# Editing a minibinder against an endonuclease

A tyrosine on one strand of this endonuclease offered a binder several kinds of contact at once: an aromatic ring to lean on, a hydroxyl to hydrogen-bond with and an accessible backbone. Beside it, strand and helix residues formed a hydrophobic patch.

Target sequence: MVRQRFVYENGKLLYRHKAGRMPVGASAGTKHRKGYVQININGKFYQRSRLVWEYHNGPIPEGFEVDHINAVRDDDRIENLQLISHRDNVLKGGIQTGRSHNKSGFTGVFWNKQRNKYQAGITIDSVYIYLGLYPTAQEASLARKRYEKEVDWILLK

Starting minibinder, 65 residues: SKMKERTALIAFQFFLMRVFKPAGKNGEYSEELKKKVKKISDDYPDPEEKFNLVQRLLREEEAKQ

Co-folded model of the target and the binder:
Amino acid sequence: MVRQRFVYENGKLLYRHKAGRMPVGASAGTKHRKGYVQININGKFYQRSRLVWEYHNGPIPEGFEVDHINAVRDDDRIENLQLISHRDNVLKGGIQTGRSHNKSGFTGVFWNKQRNKYQAGITIDSVYIYLGLYPTAQEASLARKRYEKEVDWILLK
Amino acid sequence: SKMKERTALIAFQFFLMRVFKPAGKNGEYSEELKKKVKKISDDYPDPEEKFNLVQRLLREEEAKQ
């Protein structure tokens, strides 16, 4: 997992353990084409922004990508990152339609492997909104429905 | 990417409900965290900035669990 390899510091990931030639505490990653920073782990390249997101938030749901809020591509501070969905996963002005990629069968509920809990979330205008972790899929679904019922949707009109 | 103002306002409302009116047993946040969230709500006029700041605080708090 990302936390087992790295410590997060102000948009950077620092090695916890020696990794090949990289000493403990060295900042991982190299700025590559188009300004993104990539990290080589066991011969595979990962976007640092995705690893920073996963460090703080756990797995990225299928159909979502990490976006830089200020459009500065090597600014991987967690406060500058958000999840956005591809169009086929977005419900305009409302509730995300369920996808079969989650094992729960409940809309907006999926298993968070890092935390061993069910994650509830909702997507509004391509922005993923995290609604918490719950012991059961049913509790996560009910929590999502309660939040949906109580939010003032007039702001979307 | 730029978040629409209405989207940011709604997203922030969800975070406020999670902090101050949590659903179920999850989300028992400390009084210290609640004060920080309230201060962000009061001090930052930009909805997207508020949303991102509170999201960070909540993720950091949950990482301690």
């Amino acid at each position: 997992m990302v936390r087992q390899r790295f410590v997060y510091e102000n948009g950077k990931l620092l090695y916890r353990h020696k990794a090949g030639r990289m000493p403990v505490g060295a900042s991982a990653g190299t700025k590559h084409r188009k300004g993104y920073v990539q990290i080589n782990i066991n011969g595979k390249f990962y976007q640092r922004s995705r690893l920073v997101w996963e460090y703080h938030n756990g797995p990225i749901p299928e159909g979502f990508e990490v976006d830089h809020i200020n459009a500065v591509r090597d600014d991987d501070r967690i406060e500058n990152l958000q999840l956005i969905s591809h169009r086929d996963n977005v419900l305009k002005g409302g509730i995300q339609t369920g996808r079969s990629h989650n094992k729960s069968g409940f809309t907006g509920v999926f298993w968070n492997k890092q935390r061993n809990k069910y994650q509830a979330g909702i997507t509004i205008d391509s922005v993923y909104i995290y609604l918490g972790l719950y012991p059961t899929a049913q509790e996560a679904s009910l929590a999502r429905k309660r939040y949906e019922k109580e939010v003032d949707w007039i702001l979307l009109k | 990417s730029k978040m629409k103002e209405r989207t940011a306002l709604i997203a922030f409302q969800f975070f406020l409900m999670r902090v101050f009116k949590p659903a179920g047993k999850n989300g028992e946040y400390s009084e210290e965290l609640k004060k920080k969230v309230k201060k962000i709500s009061d001090d930052y006029p930009d909805p997207e900035e508020k949303f991102n700041l509170v999201q960070r605080l909540l993720r950091e708090e949950e990482a301690k669990q």

All the complexes here were modeled, so the contacts and binding outcomes are predictions rather than measurements.

That tyrosine was target Tyr130. The starting binder laid helix 1 across the patch, with its Phe14 among target Ile122, Ile124, Ile129, Leu131 and Tyr147, while helix 3 reached target Asn57 and Tyr130. Each candidate was built from and compared with the best design so far, called the baseline.

## R59E

R59E was predicted to reduce binding. In helix 3, binder Arg59 had hydrogen-bonded to target Asn57 and the His56 backbone while resting against Tyr130. The candidate had no reliable bound model. Glutamate cannot donate those hydrogen bonds, and its negative charge may have been unwelcome near backbone carbonyls.

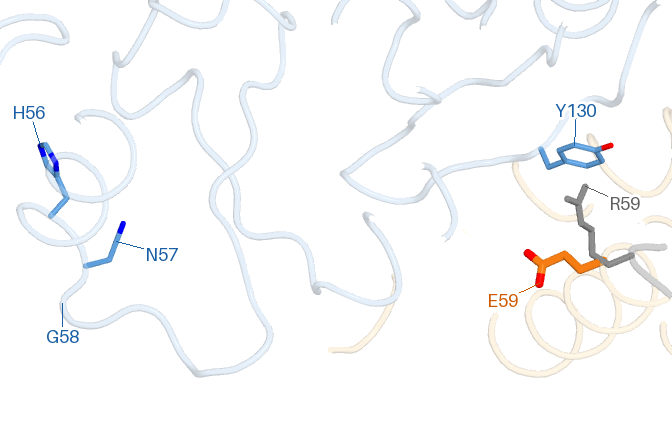
R59E, with the old side chain in gray, the new one in orange, and target His56, Asn57, Gly58 and Tyr130 in blue. In every panel, a dashed line is a polar contact in that particular model; the description keeps to bonds found in a majority of the models.

## K2S+Q55I

In silico, the affinity of K2S+Q55I declined relative to the baseline. Binder Lys2 had only grazed target Ile69, as binder Gln55 had target Leu81 and Tyr128. The candidate could not be placed with confidence, and such faint contacts neither explained the decline nor singled out an edit.

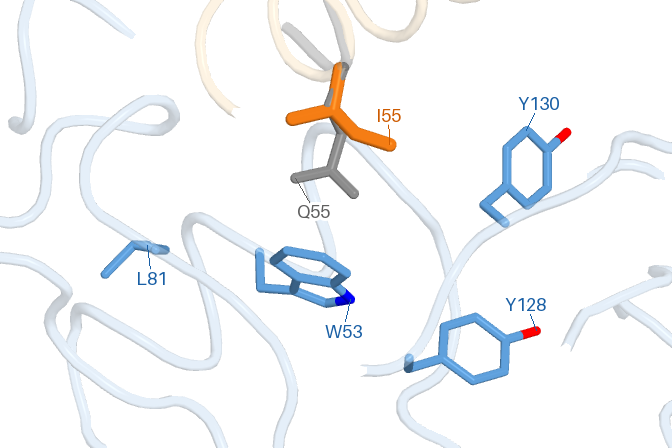
Q55I laid onto the earlier design's pose, near target Trp53, Leu81, Tyr128 and Tyr130.

## R6F+T7V

Engagement with the target was expected to fade with R6F+T7V. In helix 1, binder Arg6 had lain against target Leu155 and Leu156, while binder Thr7 touched target Ile124 and Val127 and hydrogen-bonded to Asp125. No dependable pose emerged. Valine resembles threonine in shape but lacks the hydroxyl, a plausible cost, although either edit could have been responsible.

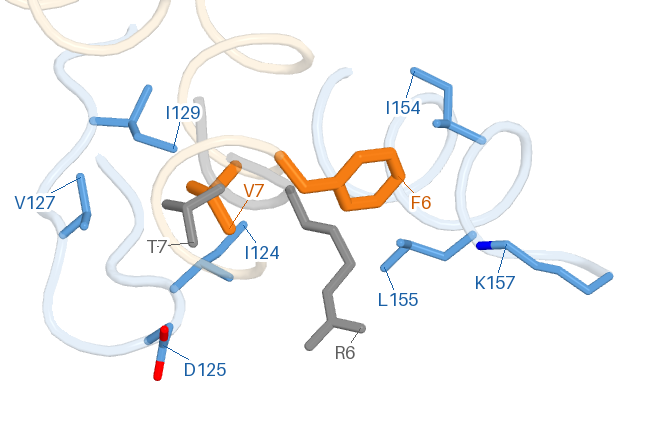
R6F+T7V beside target Ile124, Asp125, Val127 and Leu155.

## A11I

Predicted affinity decreased with A11I. Binder Ala11, in helix 1, had sat against target Ile129, and the candidate's placement was uncertain. A hydrophobic neighbor does not always invite a larger side chain: there was probably room here for a methyl group but not for branched isoleucine.

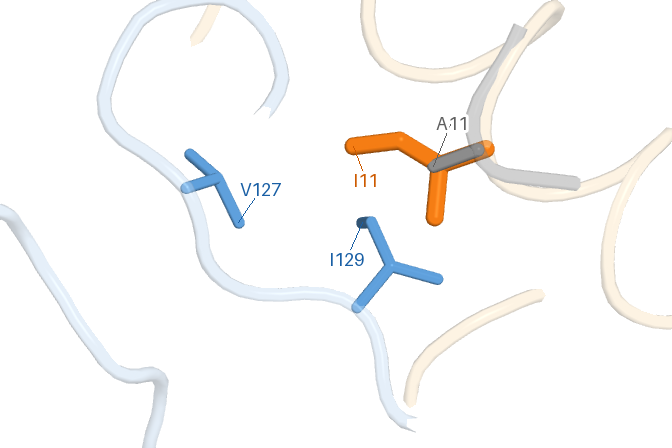
A11I facing target Val127 and Ile129.

## P22I+E62V

P22I+E62V came out behind the baseline in computed affinity. The backbone of binder loop residue Pro22 had hydrogen-bonded to target Arg146, and binder Glu62 in helix 3 to target Tyr130. Modeling gave no convincing complex. Removing proline may have loosened the loop, and valine cannot make glutamate's hydrogen bond, but the two effects were not separated.

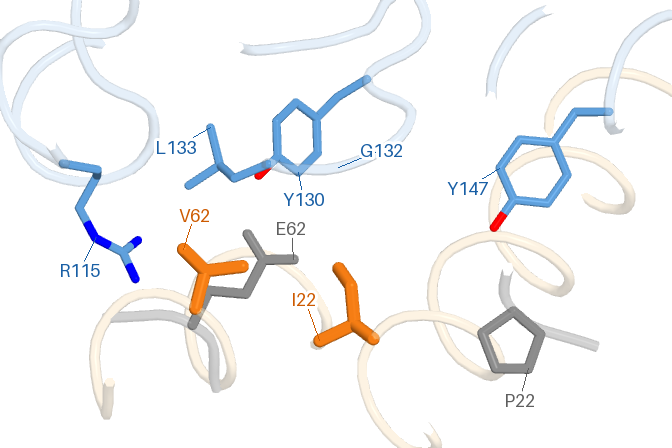
P22I+E62V laid onto the earlier design's pose, with target Arg115, Tyr130, Leu133 and Tyr147.

## I10K

Modeled binding was reduced after I10K. Binder Ile10 had nestled among target Ile124, Val151, Leu155 and Leu156, and the lysine candidate found no trustworthy pose. Burying a charge among these hydrocarbon side chains would probably cost its hydration with little in return.

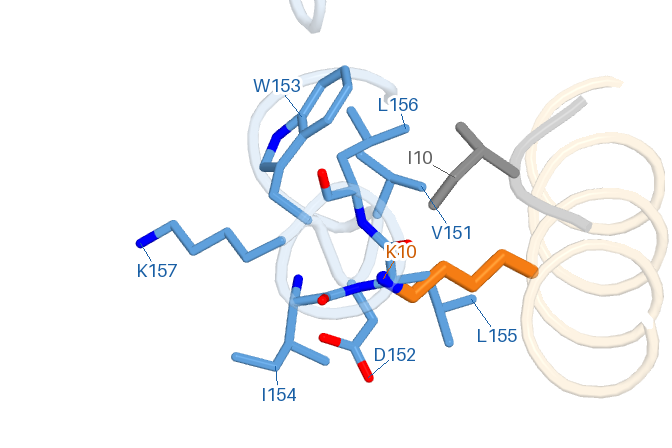
I10K laid onto the earlier design's pose, near target Val151, Trp153, Leu155 and Leu156.

## S1L

In silico, S1L was on par with the baseline, and it was not kept. Binder Ser1 had brushed the target around Asp67 and Ile69, whereas leucine held no lasting contact. The salt bridge from binder Arg56 to target Glu79 also disappeared, suggesting that neither it nor the terminal serine contributed much.

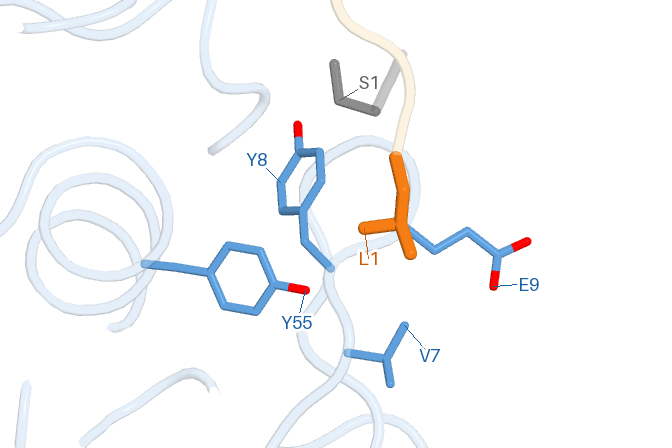
S1L with the old binder laid onto the new pose, near target Val7, Tyr8, Glu9 and Tyr55.

## S1L+I10W

Target engagement was predicted to weaken with S1L+I10W. Since S1L alone had been neutral, the likely cause was the tryptophan at binder position 10. With no well-defined complex to inspect, the inference was that its rigid rings fitted poorly where isoleucine had met target Ile124, Val151 and Leu156.

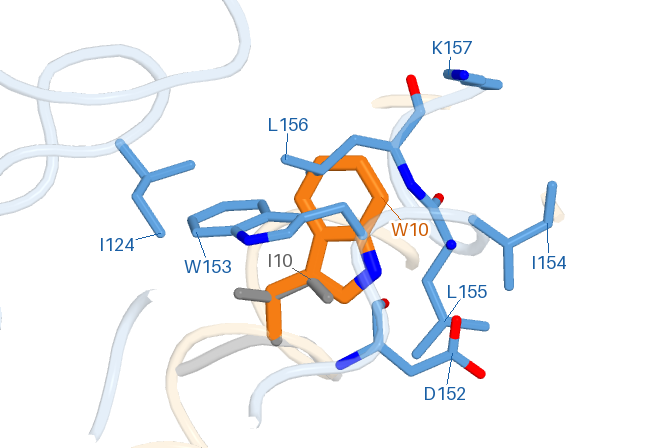
I10W laid onto the earlier design's pose, near target Ile124, Trp153, Leu155 and Leu156.

## A63K

Computed affinity was maintained with A63K, so the starting design remained the baseline. Binder Ala63 in helix 3 had scarcely reached target Arg3, and lysine found no stable partner. The pose shifted, parting binder Met3 from target Val127 and binder Arg56 from target Glu79, apparently at little net cost.

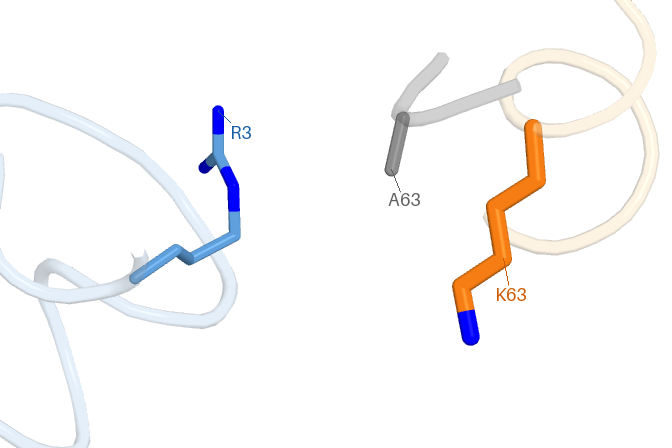
A63K near target Arg3.

## L9R+R18L

L9R+R18L came out ahead in predicted affinity and became the baseline. In helix 1, binder Arg9 packed against target Leu155, which leucine had only skimmed. Binder Leu18 gave up arginine's hydrogen bond to the target Tyr130 backbone but still met Tyr130, Leu131 and Tyr147.

Elsewhere, binder Phe15 gained contact with target Ile129 and binder Glu62 formed a salt bridge with target Arg115, while the bridge to target Glu79 was lost. Leucine plausibly suited the nonpolar surroundings of position 18 better than a charge did, though neither edit was tested alone.

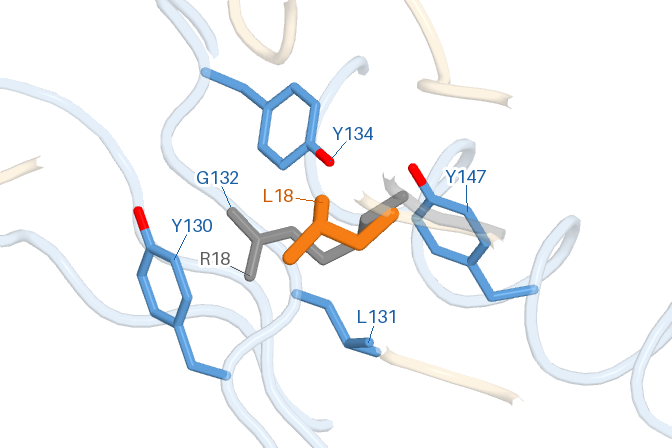
R18L among target Tyr130, Leu131, Gly132, Tyr134 and Tyr147.

## R9L+K21G

Predicted binding was sharply reduced after R9L+K21G. Binder Arg9 had leaned on target Leu155, while binder Lys21 in the loop hardly touched target Tyr147. No credible bound arrangement remained. Glycine may have made the loop too flexible, or restoring Leu9 may have mattered; these sparse contacts did not explain so large a drop.

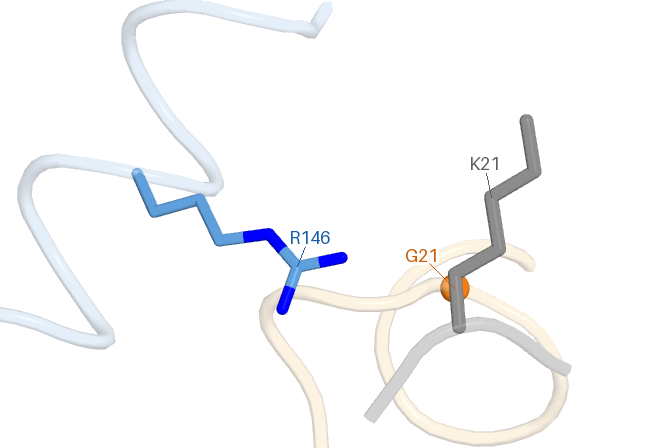
K21G laid onto the earlier design's pose, beside target Arg146.

## F15L+R59M

In silico, F15L+R59M improved on the baseline's affinity, and both edits were carried forward. Binder Arg59 had by now no persistent target contact, whereas Met59 settled against target Asn57 and Tyr130. Binder Leu15 in helix 1 touched target Ile129 more lightly than phenylalanine had, and binder Phe51 gained a contact there.

Target Leu155 also exchanged binder Arg9 for Gln13. Flexible, uncharged methionine may have suited the tyrosine ring, and the smaller leucine may have let helix 3 approach, but the credit could not be divided.

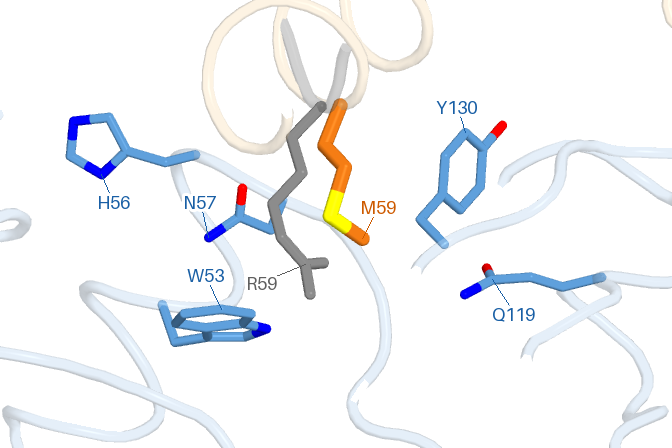
R59M with the old binder laid onto the new pose, near target Trp53, His56, Asn57 and Tyr130.

## S1Y+M17R

Engagement was expected to fall steeply with S1Y+M17R. Binder Tyr1 replaced serine's glancing contacts with a hydrogen bond to the target Asp125 backbone. In helix 1, binder Arg17 retained methionine's contacts with target Tyr147 and Glu150 and bonded to the Glu150 backbone, but lost Val151. Binder Gln13 also left target Leu155, and binder Lys21 lost a backbone bond to target Tyr147. The new hydrogen bonds apparently failed to compensate, although neither edit was isolated.

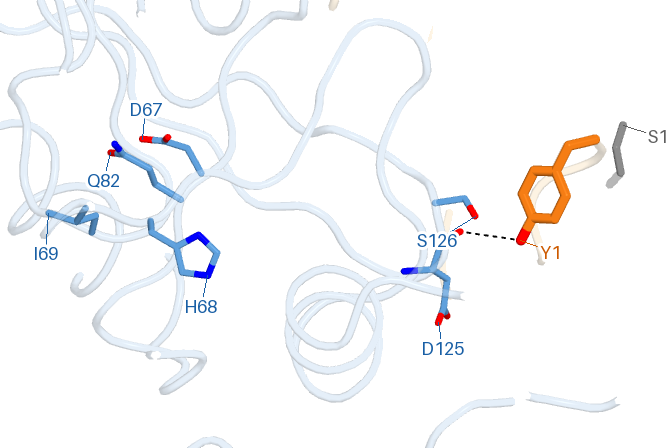
S1Y with target Asp67, His68, Ile69, Gln82 and Asp125.

## N26V

N26V increased the predicted affinity and joined the baseline. Binder Asn26, in the loop, had been making only marginal contact with target Leu133. Valine packed against target Lys117, Leu133, Tyr134 and Pro135, and its backbone hydrogen-bonded to that of Leu133. Valine favors extended conformations, so it may have supported this backbone pairing while adding nonpolar surface.

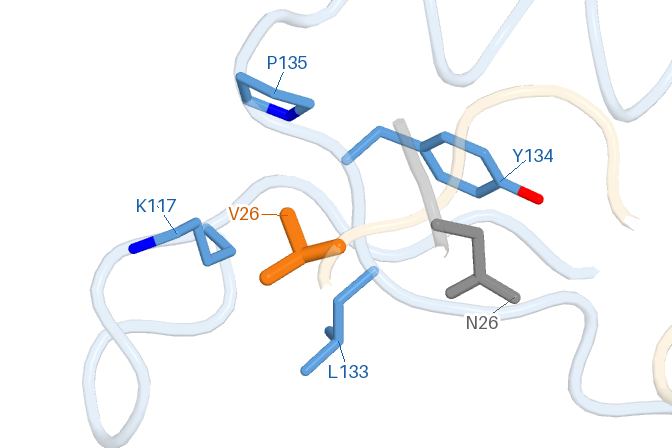
N26V with the old binder laid onto the new pose, beside target Lys117, Leu133, Tyr134 and Pro135.

## E62D

E62D came out ahead of the baseline in computed affinity and was kept. Binder Glu62 had lain against target Tyr130 and Leu133, with a backbone hydrogen bond to Arg115. Aspartate instead both touched and hydrogen-bonded to target Tyr130, while binder Gln55 lost contact with target Ile129. A side chain shorter by one carbon probably positioned the same charge better for the tyrosine hydroxyl.

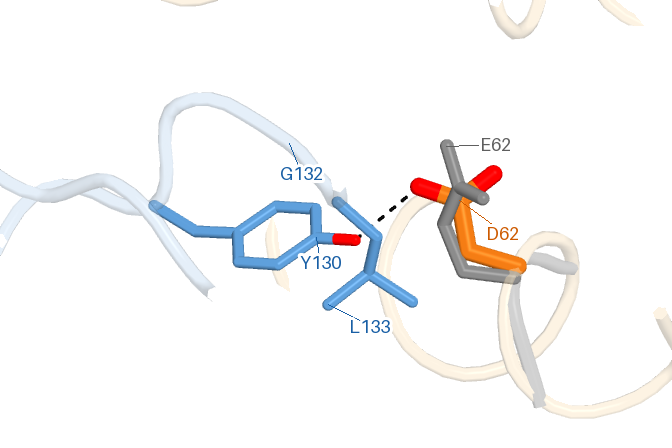
E62D with the old binder laid onto the new pose, near target Tyr130, Gly132 and Leu133.

## L18K

Modeled binding was reduced after L18K. Binder Lys18 preserved leucine's contacts with target Tyr130, Leu131 and Tyr147 but not Gly132, and binder Val26 slipped off target Pro135. Lysine's hydrocarbon stem could imitate part of leucine, but its charged tip was probably costly in this largely nonpolar spot.

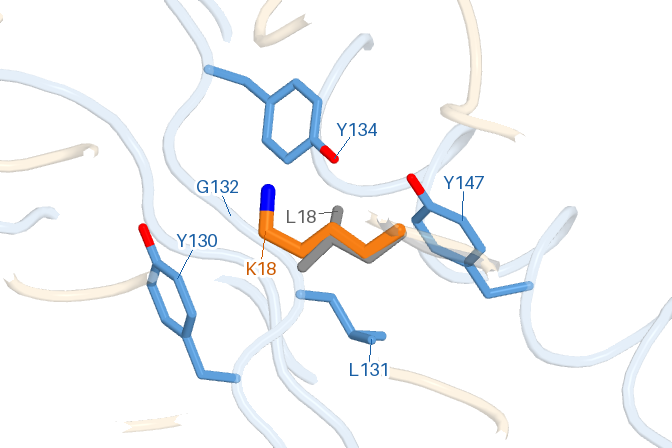
L18K among target Tyr130, Leu131, Gly132, Tyr134 and Tyr147.

## L18F

In silico, the affinity of L18F fell far below the baseline. Binder Phe18 held on to target Leu131 and Tyr147 but lost Tyr130 and Gly132. Contacts changed along helix 1 as well: binder Arg6 left target Leu156, and binder Ile10 traded target Trp153 for Ile154. The ring may have been too bulky, disturbing how the whole helix sat.

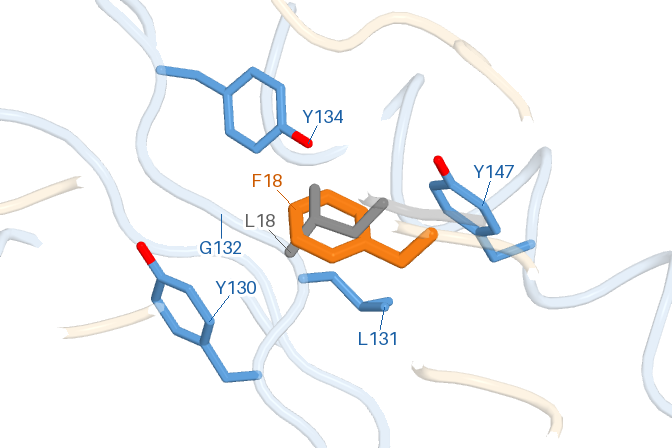
L18F beside target Tyr130, Leu131, Gly132, Tyr134 and Tyr147.

## M59Y

Engagement with the target was predicted to fade with M59Y. Binder Tyr59 touched target Trp53, Asn57 and Tyr130, just as methionine had, so the contacts did not explain the result. A rigid ring may simply have adapted less well than a flexible chain.

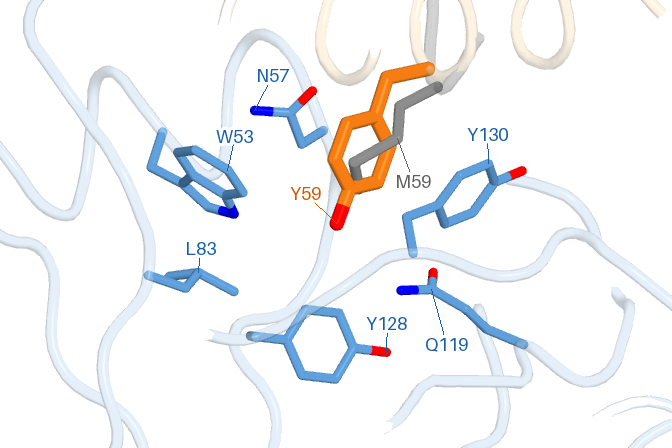
M59Y near target Trp53, Asn57, Tyr128 and Tyr130.

## M17V+L18E

Predicted affinity decreased greatly with M17V+L18E. Binder Val17 reached only target Tyr147, losing methionine's contacts with Glu150 and Val151. Binder Glu18 exchanged leucine's packing for hydrogen bonds to target Tyr134 and Tyr147 and a salt bridge with Arg146, and binder Phe14 lost target Leu131. The polar gains seemingly did not repay the lost hydrophobic contact, though either edit could have dominated.

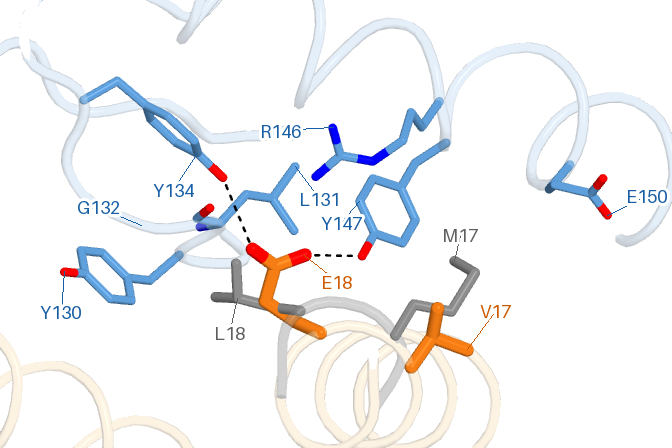
M17V+L18E with target Tyr130, Leu131, Tyr134, Arg146, Tyr147 and Glu150.

## L9R+F15L+R18L+N26V+R59M+E62D

The best design overall carried these six edits and ranked far above the start in predicted binding, with a confidently modeled interface.

Final sequence: SKMKERTARIAFQFLLMLVFKPAGKVGEYSEELKKKVKKISDDYPDPEEKFNLVQRLLMEEDAKQ

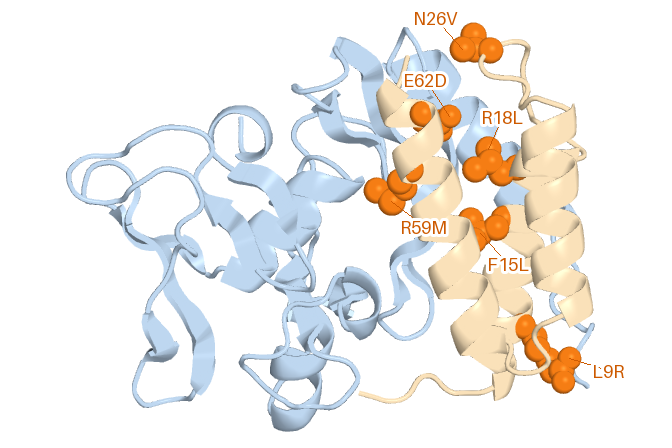
The whole final complex, with the target in pale blue, the binder in pale orange and the side chains that differ from the start as orange spheres.

## What this target wants from a binder

The predictions favored a closely fitted hydrophobic face on binder helix 1. Binder Phe14 sat at its center, flanked by Ile10, a small Ala11, Met17 and Leu18, together covering the target from Ile124 and Ile129 to Tyr147 and Val151. At the rim, binder Thr7 supplied a hydroxyl to target Asp125.

Around target Tyr130, the preferred designs had a flexible, nonpolar methionine at binder position 59 and a short hydrogen-bond acceptor, aspartate, at 62. In the binder loop, the models favored valine at 26, near target Leu133 and Pro135.

The predictions argued against charges or large rings at binder positions 10 and 18, extra bulk at 11, and glutamate or tyrosine at 59. Replacing binder Met17 or putting glycine at 21 also looked risky, although those edits were only tested alongside others. Across the hydrophobic patch, a snug fit appeared to count for more than added hydrogen bonds or salt bridges.